# Shaping a minibinder against a Zn(2+)-responsive regulator

The target, a Zn(2+)-responsive transcriptional regulator from Gammaproteobacteria: MQRIGELAGACGIKPDTLRFYEKNGLLNPVNRSPKGYRLYSEEDAQQLRFILRAKAMGFSLSDIRELLNIEASRSDWVCADVKGMVEAKVDELQTKIDEMIRLRDSLQTLADACCGGAESAIHCSILDTLETK

The starting design, a 67-residue minibinder: SLEARLAALVEQARQTKDPKDKLAMIDYARDTLLEVGKQSAPLGDVAFENFIIDQLDQATDLEQAVQ

Structure prediction before any mutation:
Amino acid sequence: MQRIGELAGACGIKPDTLRFYEKNGLLNPVNRSPKGYRLYSEEDAQQLRFILRAKAMGFSLSDIRELLNIEASRSDWVCADVKGMVEAKVDELQTKIDEMIRLRDSLQTLADACCGGAESAIHCSILDTLETK
Amino acid sequence: SLEARLAALVEQARQTKDPKDKLAMIDYARDTLLEVGKQSAPLGDVAFENFIIDQLDQATDLEQAVQ
């Protein structure tokens, strides 16, 4: 059993980050010291390490909650279900990439439509276009 | 923006000189960050979640510096 500072330190995070995951229901320690502060079991520590690995891979807290539910009930799931969830995340990321590409292309079009010469920025059509609101 | 307002809370705590007032400001900033982070979690916004964690880490650093 560990206190919040011991567990956070062992995992390389600050105590408030651990509180953040707890506030979001990703950790639910049920043990308390006689003085009332939370105690974390080895199972809680393993769950925190799982959370941190998933967060490092770019999963959101909502994704991590779903992953934790699957992990807790692995016998109730088939591998195709887990693969499907990961593929949905890949598709979500691809959509964001496409959006960023469209933004880049729009900025490139703006740059191409303006002068690139030695003129003063006072006369720059990019700045004029942005100012017209 | 929401990010700017949350960062301003942490910065206000950083600029507070009286130790007791500073700790109270840190507590307020921490509680606000935790609640906003919880309420926004369903959005699945990884960048915002990382922003919240960064601000929480700064609040911890400020508290440790007072002590």

The site combines a helical stretch of the target, carrying D16, T17, R19, F20 and K23 and preceded by K14, with a patch formed by K55, S60, L61 and S62. The binder meets it with helices 2 and 3. The target's aromatic F20 offers a nonpolar surface, and charged side chains surround it.

All structures and binding effects here are computational predictions, with no experimental measurement behind them. Each mutant is built on and compared with the reference, meaning the best design up to that point. Mutations are always in the binder.

## Along helix 3

What happens with D57N+T60D, a pair of polar swaps in helix 3?

Result: Predicted binding is stronger, and this mutant becomes the reference. N57 does what D57 did, lying against the target's K14 and hydrogen bonding to its T17. At position 60, threonine touched K14 and hydrogen bonded to the target's D16. Aspartate rests against both and bonds to the D16 backbone. A carboxylate suits a backbone NH near the start of a helix, and that, with K14 nearby, may outweigh repulsion from the D16 side chain. The two mutations share the credit.

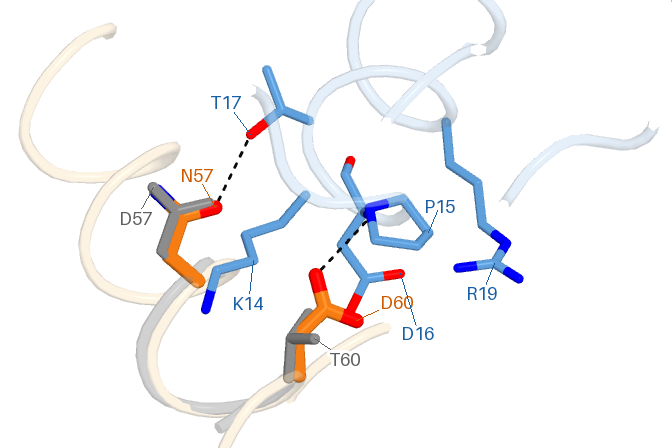
D57N+T60D near the target's K14, D16 and T17, with old side chains in gray, new ones in orange and target residues in blue. Here and below, any dashes link polar atoms that lie close in one sampled model; some don't hold up in repeat predictions, and the text doesn't count them.

How does V46A+I52V, which shortens two nonpolar side chains in helix 3, fare?

Result: The pair is predicted to be harmful and is dropped. A46 still meets the target's S60, and V52 still meets its F20. With the partners unchanged, a likely explanation is that smaller side chains fill the interface less snugly, though either mutation could be responsible.

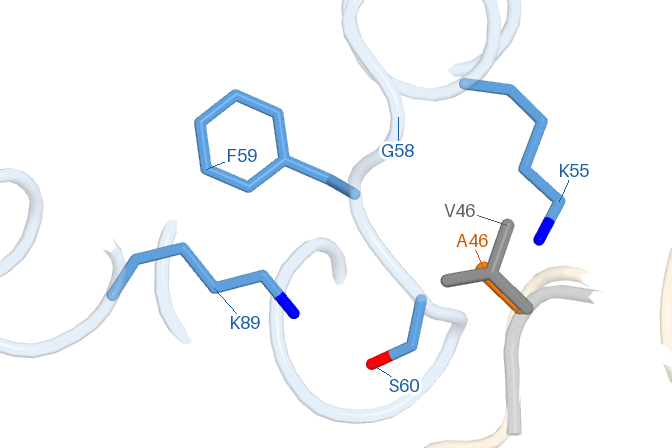
V46A beside the target's K55, G58, F59 and S60.

What does Q64E do near the end of helix 3?

Result: It strengthens predicted binding and joins the reference. Q64 had no lasting contact with the target, whereas E64 just reaches the target's K14. Glutamate is about the size of glutamine, so the gain probably comes from adding negative charge near that lysine. Charges attract over a distance and need little direct contact.

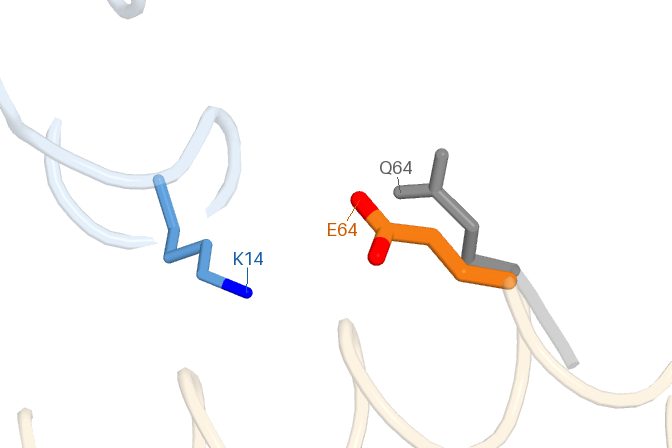
Q64E and the target's K14.

With E64 in place, what follows from N57D+D60T, restoring the starting residues at both positions?

Result: Predicted binding is much weaker, so N57 and D60 stay. D57 keeps the contacts with the target's K14 and T17. T60 still touches K14 and hydrogen bonds to D16, but it loses the backbone bond and the close fit against D16 that aspartate had. This agrees with the first mutant, although the modest change in contacts hardly explains so large a drop.

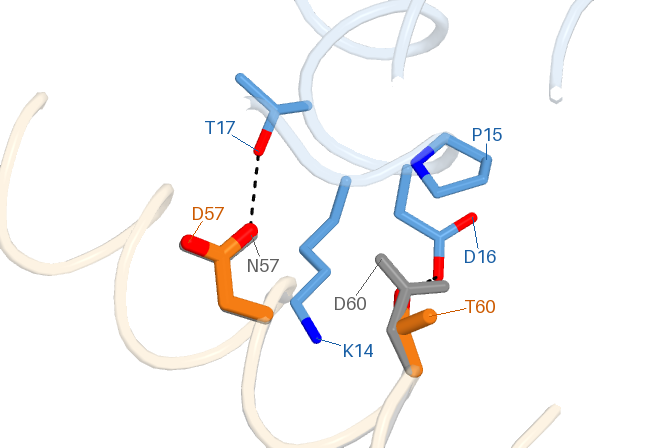
N57D+D60T with the target's K14, P15, D16 and T17.

What about S40N+D60T, which changes helix 2 and position 60 while keeping N57?

Result: This combination is predicted to be harmful and is set aside. Neither serine nor asparagine at position 40 has a steady partner on the target. T60 hydrogen bonds to the target's D16, but the contact with K14 and the bond to the D16 backbone are gone. Position 60 is therefore the likelier cause, though an indirect effect of S40N cannot be excluded.

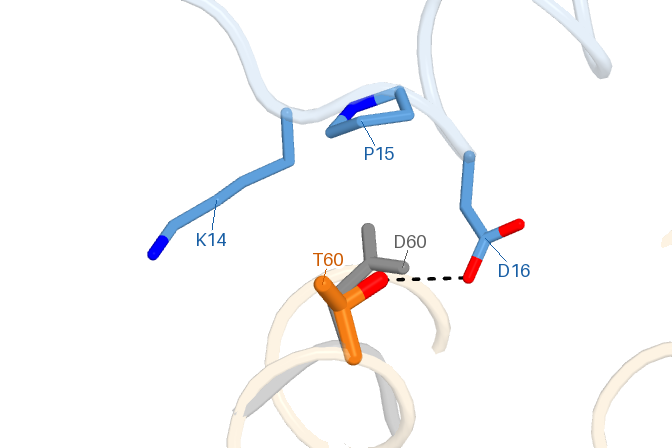
D60T next to the target's K14, P15 and D16.

## The central face and its flanks

What is the effect of E49A, which trims a helix 3 side chain to a methyl group?

Result: Predicted binding becomes far weaker, and the mutation is rejected. In the reference, E49 forms a salt bridge with the target's K55, lies against S60 and L61, and accepts a hydrogen bond from the L61 backbone. Alanine has neither the reach nor the polar groups for this. The mutant cannot be placed reliably on the target, which suggests that E49 anchors this side of the interface.

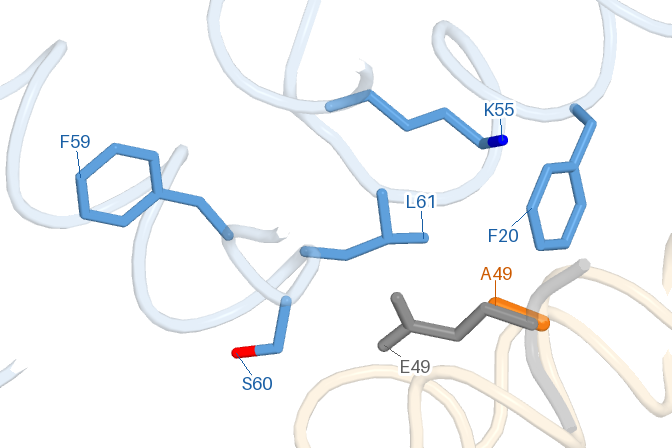
E49A among the target's F20, K55, F59, S60 and L61.

How does the binder respond to G44L+I53Y, which adds bulk in the loop before helix 3 and in the helix itself?

Result: The pair is predicted to be very harmful and is not kept. G44 only grazed the target's S60 and S62, while I53 sat against its T17 and F20. No dependable bound arrangement emerges for the mutant. Tyrosine may be too large for the space that isoleucine fills, or leucine may strain a loop that relies on glycine's flexibility.

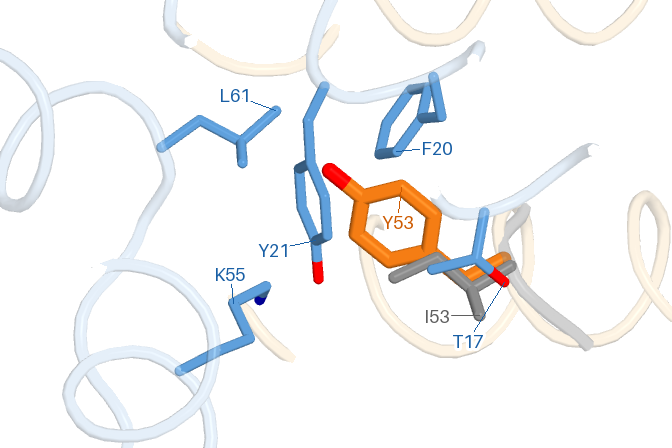
I53Y overlaid on the reference pose, with the target's T17, F20, Y21, K55 and L61.

What comes of R30Y+L34M, one turn apart on helix 2?

Result: Predicted binding is much weaker, and the reference stands. R30 made a salt bridge with the target's D16, despite lying near the like-charged R19, and L34 rested against the target's F20 and K23. The mutant's position on the target is uncertain. Methionine stays nonpolar while tyrosine gives up the charge, so R30Y is the more obvious suspect, but this pair cannot settle the matter.

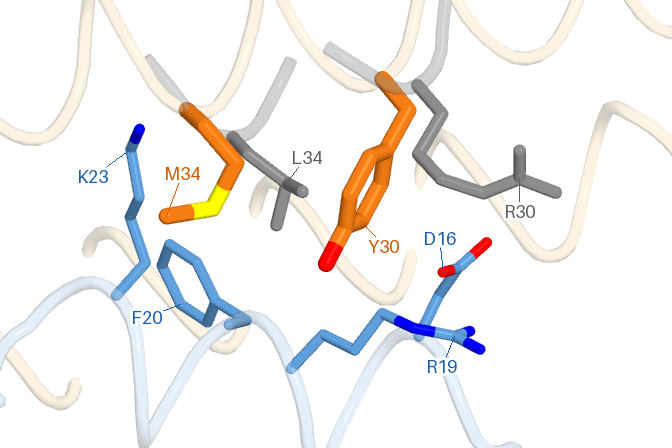
R30Y+L34M superimposed on the reference pose, near the target's D16, R19, F20 and K23.

What if position 49 takes a long, uncharged side chain, as in E49M?

Result: The swap is predicted to be very harmful, so E49 remains. As with alanine, no trustworthy complex is found. Methionine has roughly glutamate's reach, but it cannot pair with the charge of the target's K55 and is a poor acceptor for the L61 backbone. The two substitutions together suggest that the carboxylate itself matters here.

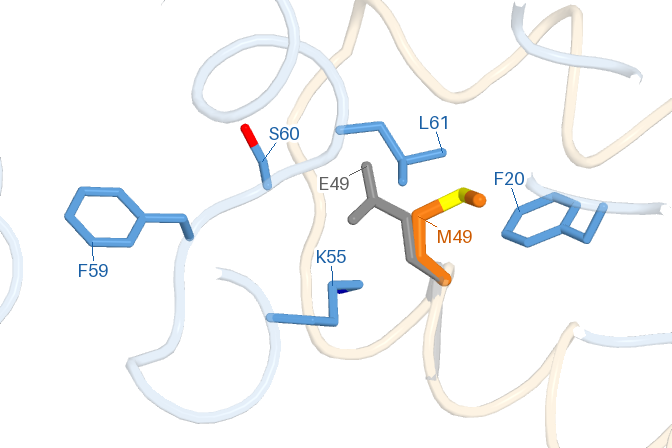
E49M placed on the reference pose, with the target's F20, K55, F59, S60 and L61.

What do the small additions in D54E+A59V do on helix 3?

Result: Predicted binding is stronger, and both mutations pass into the reference. Position 54 has no steady target contact before or after. A59 had none either, while V59 brushes the target's D16. That touch may contribute, and glutamate generally favors a helix more than aspartate does. The contacts explain little of the gain, and neither mutation is tested alone.

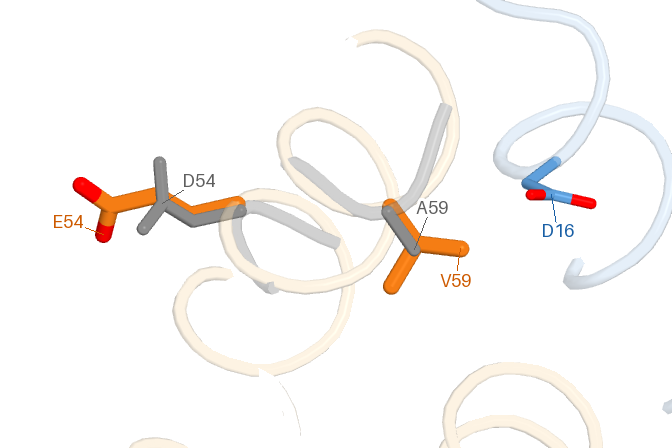
D54E+A59V with the target's D16.

## Helix 2 and its neighbors on helix 3

How does L34V+I52V, placing a valine on each of the two helices, turn out?

Result: It weakens predicted binding and is discarded. L34 touched the target's F20 and K23, but V34 reaches only K23. V52 stays against F20. Elsewhere, the binder's E35 loses its salt bridge with K23, and its I53 gains contact with the target's Y21. Thinner coverage of F20 and the lost salt bridge are plausible causes. Both mutants containing I52V do worse, but each carries another mutation too.

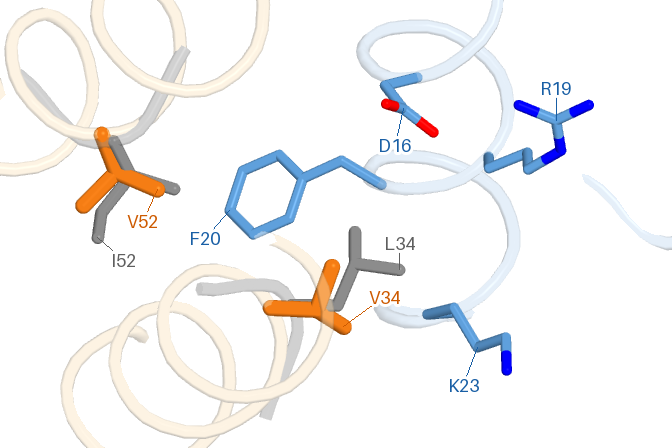
L34V+I52V around the target's D16, R19, F20 and K23.

What happens when R30N+D60Y replaces a charged residue on each helix?

Result: Predicted binding is far weaker, and neither mutation is retained. N30 hydrogen bonds to the target's D16, where arginine formed a salt bridge. Y60 spreads over the target's K14, P15 and D16, but lacks aspartate's charge and its bond to the D16 backbone. A neutral hydrogen bond and a broader contact surface apparently do not make up for those losses.

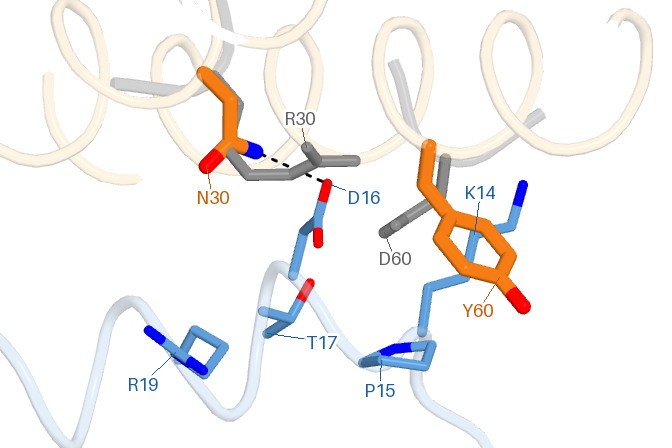
R30N+D60Y facing the target's K14, P15, D16, T17 and R19.

What is the outcome of R30H+E49M, which alters both sides of the interface?

Result: This mutant is predicted to be very harmful and goes no further. Its placement on the target is unreliable. Histidine is shorter than arginine and mostly neutral, making it a doubtful partner for the target's D16, and methionine removes the carboxylate that engages K55 and L61. E49M alone already caused a large loss, so little can be learned here about H30.

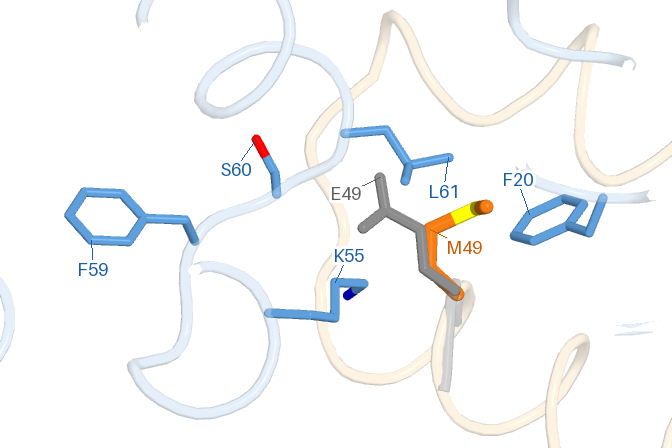
E49M laid over the reference pose, beside the target's F20, K55, F59, S60 and L61.

Where does L34F+S40N, with both changes in helix 2, leave the design?

Result: The pair is predicted to be harmless, with about the same binding, and the reference is unchanged. F34 keeps leucine's contacts with the target's F20 and K23 and extends to D16 and R19. However, the binder's E35 and K38 both lose hold of K23, so gains and losses may cancel. N40 again has no steady target contact, and its tolerance here fits the idea that D60T caused the earlier loss with S40N.

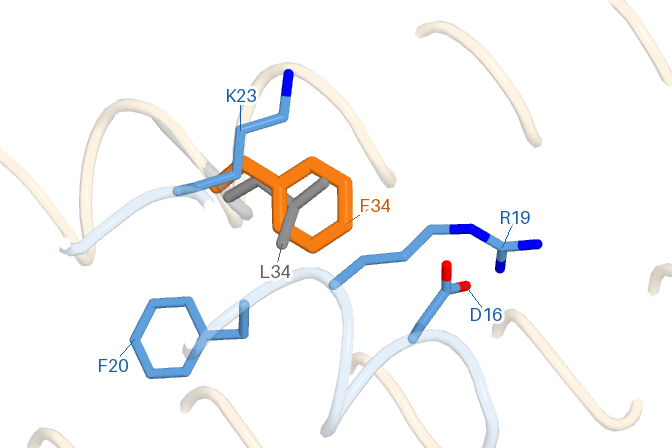
L34F against the target's D16, R19, F20 and K23.

What does R30F, an aromatic substitution in helix 2, do by itself?

Result: Predicted binding is much weaker, so R30 is kept. The mutant has no convincing bound position. Phenylalanine removes any repulsion from the target's R19, but also the salt bridge with D16. This single mutation isolates position 30 and suggests that the attraction to D16 matters much more than the nearby like charge.

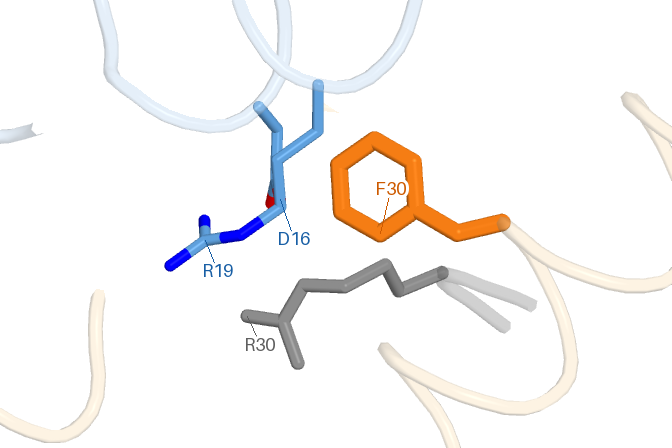
R30F overlaid on the reference pose, with the target's D16 and R19.

And what about R30P at the same position?

Result: Proline is predicted to be very harmful and is rejected. Again the complex cannot be modelled with confidence. Proline cannot form the salt bridge with the target's D16, a loss common to all the replacements tried here. It also lacks a backbone NH and may distort helix 2.

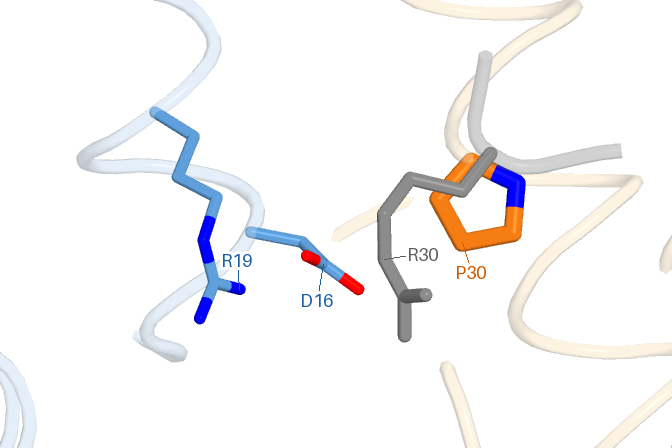
R30P near the target's D16 and R19.

How does K38I+L56Q fare, making a helix 2 position nonpolar and a helix 3 position polar?

Result: Predicted binding is far weaker, and the reference holds. K38 lay against the target's K23, and L56 against its D16 and F20. The mutant's binding geometry is unresolved. Glutamine would bring a polar amide to the F20 ring, a plausible penalty, but the shorter, branched I38 could also contribute.

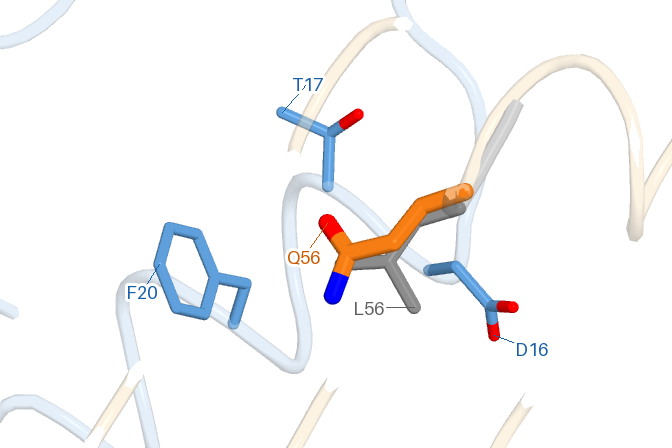
L56Q set on the reference pose, with the target's D16, T17 and F20.

## The whole interface

The best design is the reference reached with D54E+A59V: SLEARLAALVEQARQTKDPKDKLAMIDYARDTLLEVGKQSAPLGDVAFENFIIEQLNQVDDLEEAVQ

It carries D54E+D57N+A59V+T60D+Q64E, all in helix 3, and its predicted binding is far stronger than that of the starting design. In its confidently modelled interface, E64 joins D61 in forming salt bridges with the target's K14, and the binder's N50 hydrogen bonds to the target's K55.

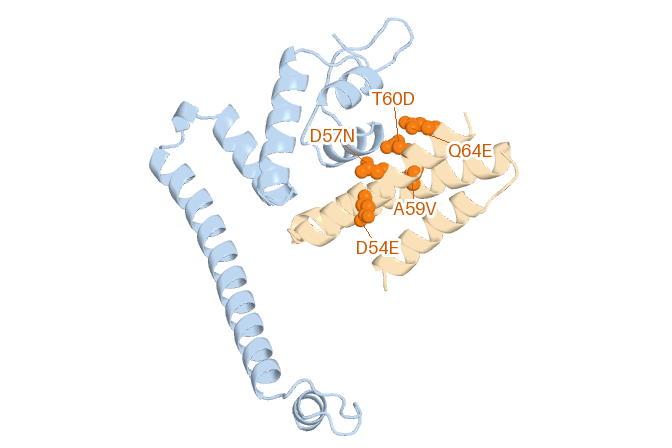
The final complex, with the target in pale blue, the binder in pale orange and side chains that differ from the start as orange spheres.

The predictions favor a binder with charged anchors on either side of a nonpolar center. Position 30 calls for arginine, facing the target's D16. Position 49 calls for glutamate, engaging the target's K55 and L61 backbone. Single substitutions at either anchor cause large losses in predicted binding.

Between them, the predictions favor the binder's L34, I52, I53 and L56 around the target's F20, although this evidence comes from paired mutations. Phenylalanine appears tolerated at position 34. Near the target's K14, they favor glutamate at 64, along with aspartate at 60 for the D16 backbone and asparagine at 57 for T17. E54 and V59 help as a pair, for unclear reasons.

The changes to avoid, on these predictions, are neutralizing either anchor and giving up D60. Shrinking the side chains around F20, making them polar, or adding bulk at positions 44 and 53 together also looks unfavorable.